# Nanobody variants against Haemophilus ducreyi RecX

The target is regulatory protein RecX from Haemophilus ducreyi: MPKYTAVNYLIYLLSKRDYSEYDLRNKLIQKQYDTDEIEHAIQQAQLNNWQNDERYCASFIRYRSQQGIGPRRLKQELRLKGIKDYLISEQLQNTEIDWFSLAELLFEKKRPLDWNIKVKQKMWRFMLSRGFYNEHFSHLMDLEEVSKEYE

Starting nanobody, numbered sequentially along the chain: AVQLQASGGGFVQPGGSLRLSCAASGFTDDVLFDGWFRQAPGKEREFVSSINGSDGSTNYADSVKGRFTISRDNSKNTVYLQMNSLRAEDTATYYCAKMVLDSNGPLQTYWGQGTQVTVSS

In silico complex, binder last:
């Protein structure tokens, strides 16, 4: 009983934003299109480069990293979008993003006035929650500890 | 700057015809499709027609198939919608759209400002 064909609805969705194949397929399932009609619409979108998981993944990484999200969390978010692990790994490896520099910018933005064991643990938890690995920011923690020791 | 200018709307009697134009400027990236959408007052914007940027194939909403024809003149960077056998239910603001792959960014859709089509006796 859908008002539009799956292809027409898919074109409408893509006119609003980019989608992963998984999310686009789920939107069509939610509208109760036949499996065959869904597969045809997805195939058409991919043949015409209207939908492309590699492009989606690269754009997602760029957008989310600019919001201060590190690679560990990016992997989790992209898996939820249905992007295959090999593509996520390839895209993160090939990106121009300097995770060390990004971690430093985030640390500077949140730099505490005081430094003690509780503040250090809070900053450490914060950086991990944003998706950075310990290697990206542990040196910043060490430098801050030394700097405050001599104050 | 990237701009789309839709024009060609107006008042027409049922059964009449109109030709909409969408002139584009500032587009230098890959165009994935050109399309027309419409929105009647109090309703959601709906798909009308599209033309594929790579192979030129066309697609139409069932409600306009056989009555509307989309075409493109690359020399004028303009997309047209020929609307024949117009009905009252075709009354809406018509928007053109262009989906492009930005060389330095993500997939983007640009919209024209719209042109009014009114079909009434």
């Amino acid at each position: 009983m859908p008002k539009y064909t799956a292809v027409n609805y898919l074109i409408y969705l893509l006119s609003k934003r980019d989608y992963s194949e998984y999310d686009l397929r789920n939107k069509l399932i939610q509208k109760q299109y036949d499996t065959d009609e869904i597969e045809h619409a997805i195939q058409q979108a991919q043949l015409n480069n209207w939908q492309n998981d590699e492009r989606y993944c690269a754009s997602f990484i760029r957008y989310r990293s600019q919001q201060g999200i590190g690679p560990r969390r990016l992997k989790q978010e992209l898996r939820l979008k249905g992007i295959k692990d090999y593509l996520i790994s390839e895209q993160l490896q090939n990106t121009e993003i300097d995770w060390f520099s990004l971690a430093e910018l985030l640390f500077e933005k949140k730099r505490p006035l005081d430094w003690n064991i509780k503040v250090k643990q809070k900053m450490w938890r914060f950086m991990l929650s944003r998706g950075f690995y310990n290697e990206h920011f542990s040196h910043l923690m060490d430098l801050e500890e030394v700097s405050k020791e001599y104050e | 700057a990237v701009q789309l200018q839709a024009s060609g709307g107006g008042f027409v009697q049922p059964g009449g015809s109109l030709r909409l134009s969408c002139a584009a400027s500032g587009f230098t990236d890959d165009v994935l499709f050109d399309g027309w959408f419409r929105q009647a007052p109090g309703k959601e914007r709906e798909f009308v027609s599209s033309i594929n940027g790579s192979d030129g194939s066309t697609n139409y909403a069932d409600s306009v198939k056989g009555r509307f024809t989309i075409s493109r003149d690359n020399s004028k960077n303009t997309v047209y919608l020929q609307m024949n056998s117009l009905r009252a239910e075709d009354t809406a603001t018509y928007y053109c759209a262009k989906m492009v792959l930005d060389s330095n960014g993500p997939l983007q859709t640009y919209w024209g400002q719209g042109t009014q089509v009114t079909v009434s006796s």

All structures and outcomes here are computed predictions, not measurements.

Variant 1. N52D/L107Q is predicted to bind far more weakly than the starting design. Originally, Asn52 in the binder's CDR2 hydrogen-bonds to target Asn48, and Leu107 in CDR3 rests against target Asp18. The variant cannot be placed reliably, so the effects of adding a charge and removing a hydrophobic side chain cannot be separated. The starting design remains the current lead.

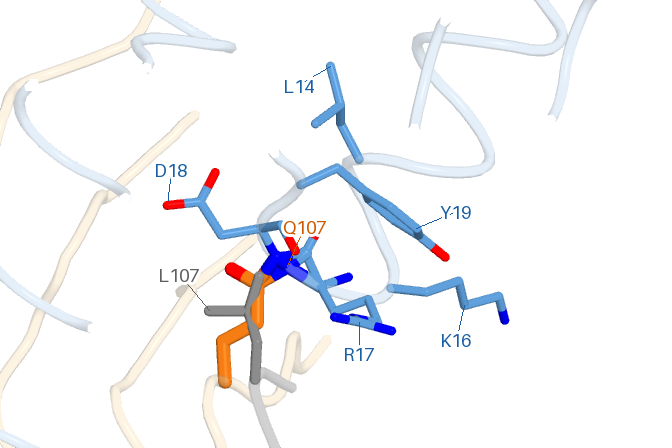
L107Q near target Leu14, Arg17 and Asp18, with the old binder overlaid on the new pose, the old side chain gray, the new one orange and target residues blue. Throughout, dashed lines are the polar contacts of just the one model drawn; the text counts only contacts that most of the models share.

Variant 2. With L32I/T109Q, predicted binding is much weaker. In the current lead, CDR1 Leu32 meets target Trp50 through its side chain and a backbone hydrogen bond, while CDR3 Thr109 sits against target Ser15 and bonds to its backbone. Altered branching at 32 or extra length at 109 could spoil these fits, but there is no trustworthy pose to check.

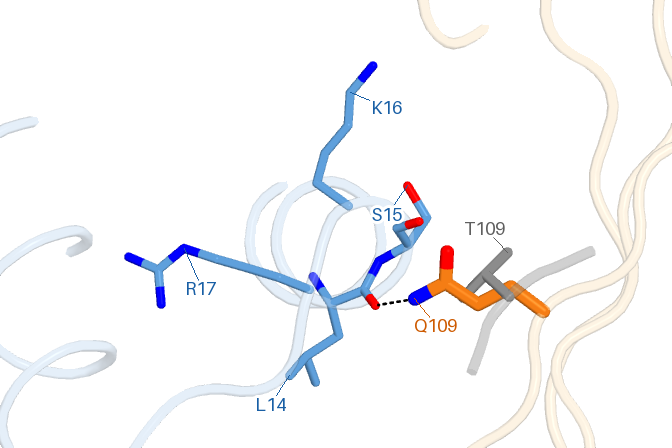
T109Q beside target Leu14, Ser15, Lys16 and Arg17.

Variant 3. M99I/L107Q is about level by the score and is not adopted. In CDR3, Ile99 trades methionine's contacts with target Leu14 and Trp50 for Ser15. Binder Gln107 stays against target Asp18 and adds hydrogen bonds to the Leu14 and Arg17 backbone. Other contacts shift both ways, with framework Trp111 leaving target Ser15. Since Gln107 is tolerated here, N52D becomes the likelier problem in variant 1.

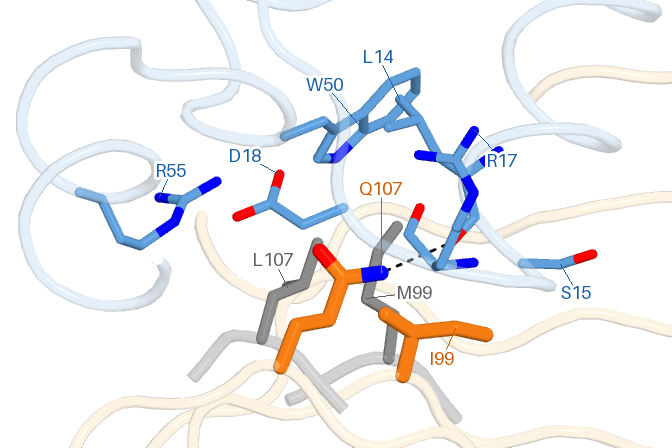
M99I/L107Q among target Leu14, Ser15, Arg17, Asp18 and Trp50.

Variant 4. L32H/P106S is far inferior by the score. Binder Leu32 lies against target Trp50, whereas CDR3 Pro106 only grazes target Ser59. A polar histidine may suit the indole ring less well, and losing proline may loosen the loop, but the modelled complex is too uncertain to tell.

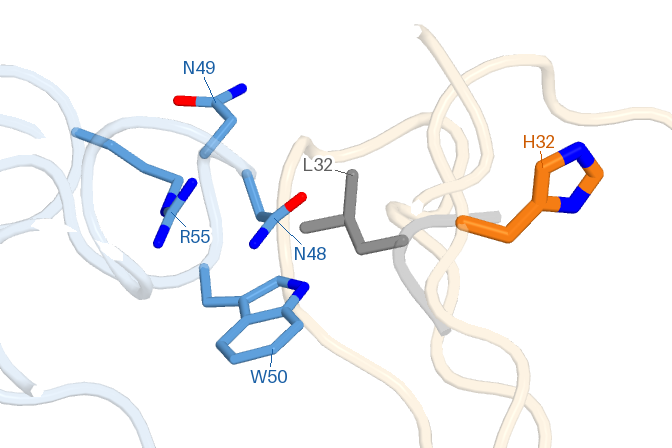
L32H near target Asn48, Asn49, Trp50 and Arg55.

Variant 5. S57G/L107R is predicted to bind far more tightly and becomes the current lead. Where leucine simply leaned on target Asp18, binder Arg107 forms a salt bridge with it and hydrogen-bonds to the backbone of target Leu14, Arg17 and Trp50. This network plausibly outweighs the nearby positive charge of target Arg55. CDR2 position 57 has no lasting target contact before or after, although an indirect contribution from glycine remains possible.

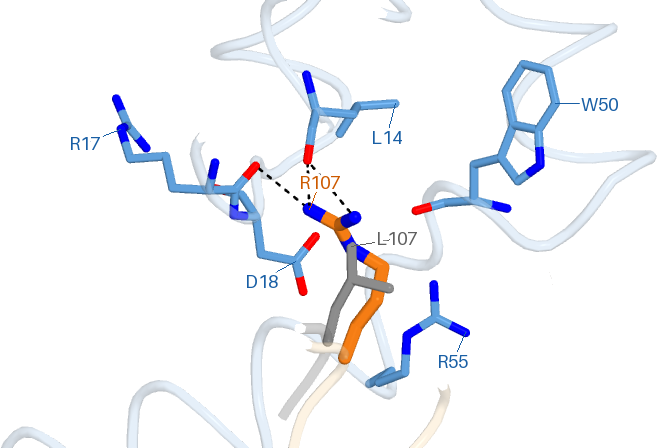
L107R with target Leu14, Arg17, Asp18, Trp50 and Arg55.

Variant 6. F33I/M99I is slightly superior by the score, and both mutations carry forward. CDR1 Ile33 keeps phenylalanine's contacts with target Ile11 and Trp50, while binder Ile99 holds target Leu14 and exchanges Trp50 for Ser15. Compact branched side chains may fit this largely hydrophobic patch, though neither mutation can be credited alone. Binder Arg107 meanwhile loses its salt bridge.

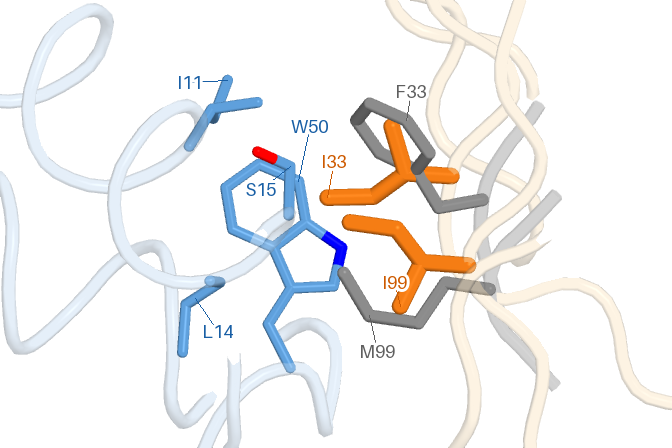
F33I/M99I beside target Ile11, Leu14, Ser15 and Trp50.

Variant 7. Predicted binding is far weaker for L32H/S54T. In the current lead, binder Leu32 engages target Trp50 and CDR2 Ser54 hydrogen-bonds to target Asn48; the variant yields no dependable pose. A second large loss involving His32 suggests that leucine matters there, though another mutation accompanies it each time.

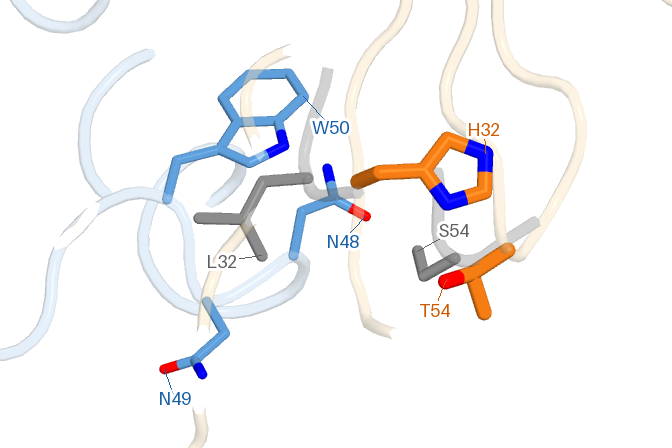
L32H/S54T near target Asn48, Asn49 and Trp50.

Variant 8. N104F leaves predicted binding essentially unchanged and is not kept. Neither asparagine nor phenylalanine at this CDR3 position touches the target consistently, so the aromatic ring apparently finds nothing to bury itself against.

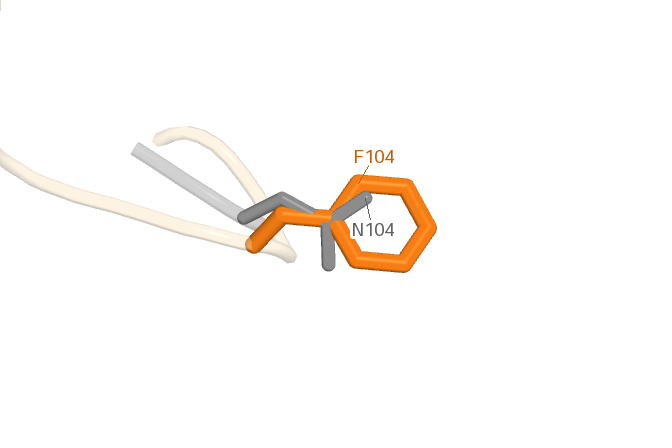
N104F, with no target residue close enough to draw.

Variant 9. T109N is predicted to bind much more weakly. Binder Asn109 hydrogen-bonds to the backbone of target Leu14, Ser15 and Lys16, but gives up threonine's close fit against Ser15. Binder Glu46 also loses its bond to target Tyr4, and binder Asn52 its contact with target Trp50. This single mutation suggests that threonine's branched shape is worth more here than additional polar contacts.

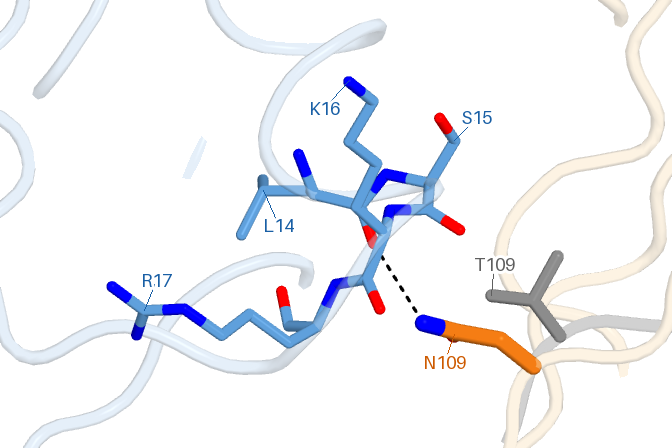
T109N alongside target Leu14, Ser15, Lys16 and Arg17.

Variant 10. N52T/R107Q roughly matches the current lead by the score, and the lead stands. Binder Thr52 retains contact with target Trp50 and adds Asn48. Binder Gln107 still touches target Asp18 and bonds to the Leu14 backbone, but no longer to that of Arg17. Removing a positive charge near target Arg55 may offset that loss.

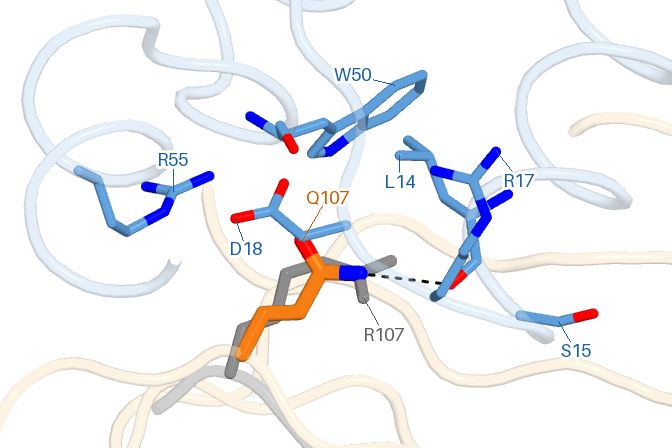
R107Q with target Leu14, Arg17, Asp18 and Arg55.

Variant 11. With P106V/R107Q, predicted binding is stronger, making this the current lead. Binder Gln107 now preserves arginine's bonds to the backbone of target Leu14 and Arg17, without placing a like charge beside Arg55. Binder Val106 only brushes target Ser59, as proline did, and also Arg62. Replacing proline may let the loop seat glutamine better, but P106V is not tested alone.

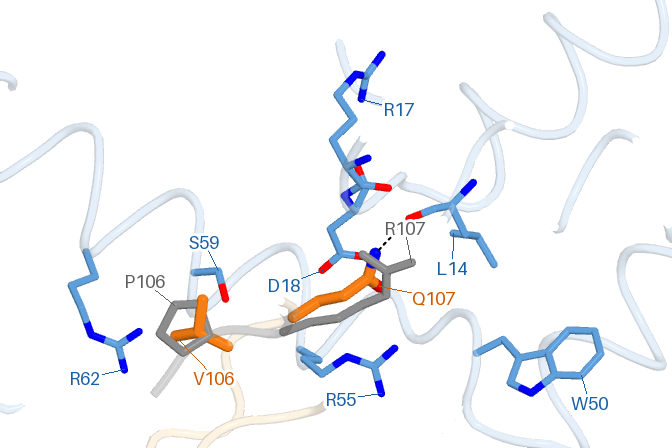
P106V/R107Q among target Leu14, Arg17, Asp18, Arg55, Ser59 and Arg62.

Variant 12. G105N is predicted to bind slightly more tightly and is retained. CDR3 Gly105 scarcely reaches target Arg55 and Ser59, whereas asparagine settles against Arg55. The added surface against this helical residue probably explains the small gain.

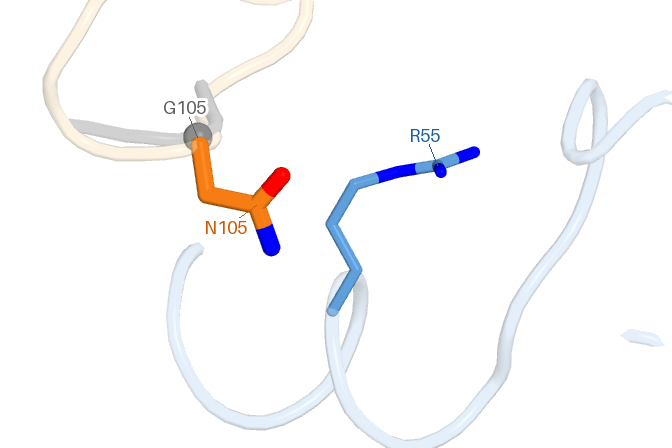
G105N next to target Arg55.

Variant 13. I33Q/N59Y is inferior by the score. CDR2 Tyr59 keeps asparagine's contact with target Ile11, adds Val7 and Trp50, and hydrogen-bonds to Gln44 and Asn48. However, binder Gln33 loses target Ile11, binder Leu32 lets go of target Trp50, and framework Glu46 loses its salt bridge to target Lys3. The disturbed CDR1 contacts may cost more than tyrosine supplies.

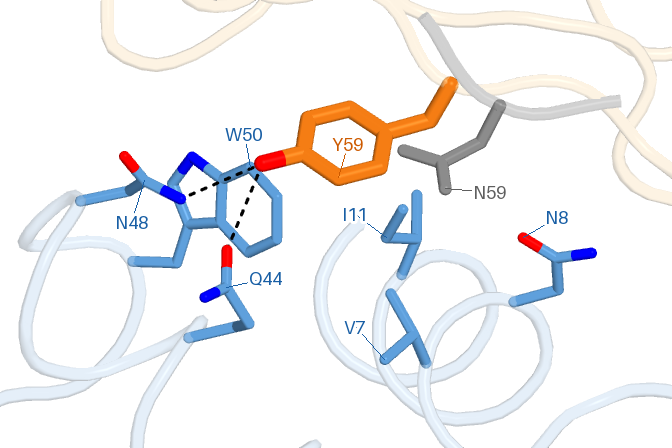
N59Y with target Val7, Ile11, Gln44, Asn48 and Trp50.

Variant 14. N52D/N105G makes predicted binding far weaker. In the current lead, binder Asn52 bonds to target Asn48 and lies against Trp50, while binder Asn105 meets target Arg55; the variant has no credible pose. N105G merely undoes the slight gain of variant 12, so most of the loss points to Asp52. Its carboxylate may be costly to bury and cannot donate a hydrogen bond as the amide can.

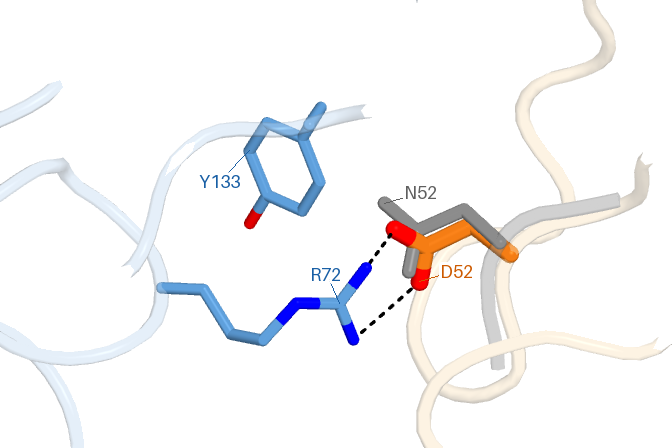
N52D with target Arg72 and Tyr133, the old binder overlaid on the new pose.

Variant 15. L101Y/N104E is predicted to bind more weakly. CDR3 Tyr101 keeps leucine's contact with target Arg55 and adds a hydrogen bond, while binder Glu104, like asparagine, only skims target Arg62. Farther away, framework Glu46 and Phe47 lose their hold on target Lys3 and Tyr4, respectively. The bulkier ring may shift the binder, though the two mutations are not separated.

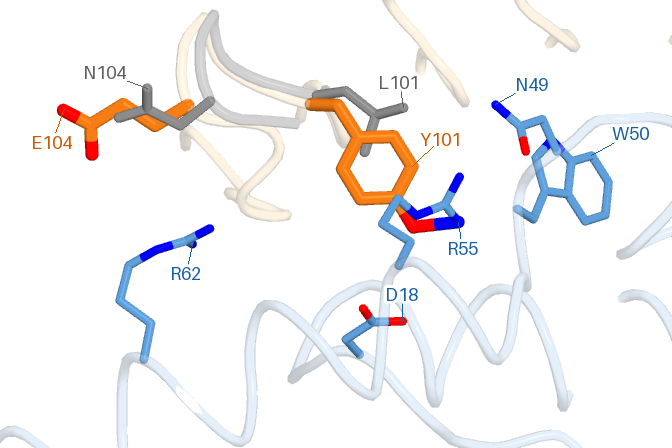
L101Y/N104E near target Asp18, Trp50, Arg55 and Arg62.

The best design overall is variant 12, which carries F33I/S57G/M99I/G105N/P106V/L107Q and is predicted to bind far more tightly than the start, with a confidently modelled interface.

Its sequence is: AVQLQASGGGFVQPGGSLRLSCAASGFTDDVLIDGWFRQAPGKEREFVSSINGSDGGTNYADSVKGRFTISRDNSKNTVYLQMNSLRAEDTATYYCAKIVLDSNNVQQTYWGQGTQVTVSS

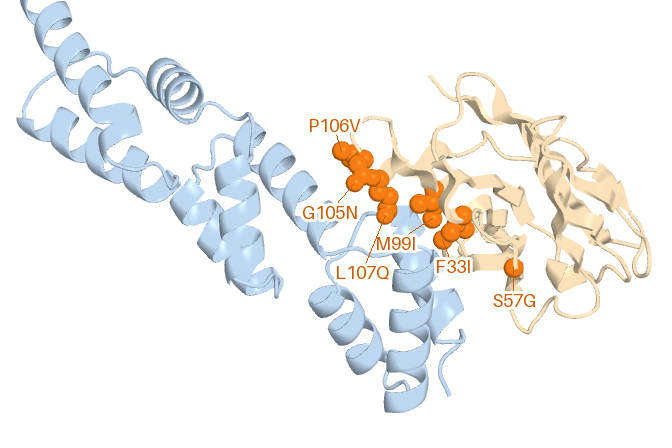
The final complex, with the target pale blue, the binder pale orange and side chains that differ from the start as orange spheres.

The predictions favor a binder that covers the target's Ile11, Leu14, Ser15 and Trp50 with aliphatic side chains, here Leu32, Ile33 and Ile99. Framework Phe37, Phe47 and Trp111 also line the target helix from Asn8 to Ser15, although no variant replaces them. At binder position 107, the preference is for a long hydrogen-bond donor reaching the backbone of target Leu14 and Arg17; arginine serves, and neutral glutamine paired with Val106 fares better. Binder Thr109 suits target Ser15, an uncharged residue at binder position 52 suits target Asn48 and Trp50, and binder Leu101 and Asn105 cover target Arg55.

On the binder, the predictions argue against Asp52 and Asn109 and, less certainly because they appear only in pairs, against Gln109, Gln33 or replacing Leu32. Position 104 shows no benefit from the residues tried. Extra hydrogen bonds do not ensure stronger predicted binding, particularly when existing contacts with target Ser15, Trp50, Lys3 or Tyr4 are lost along the way.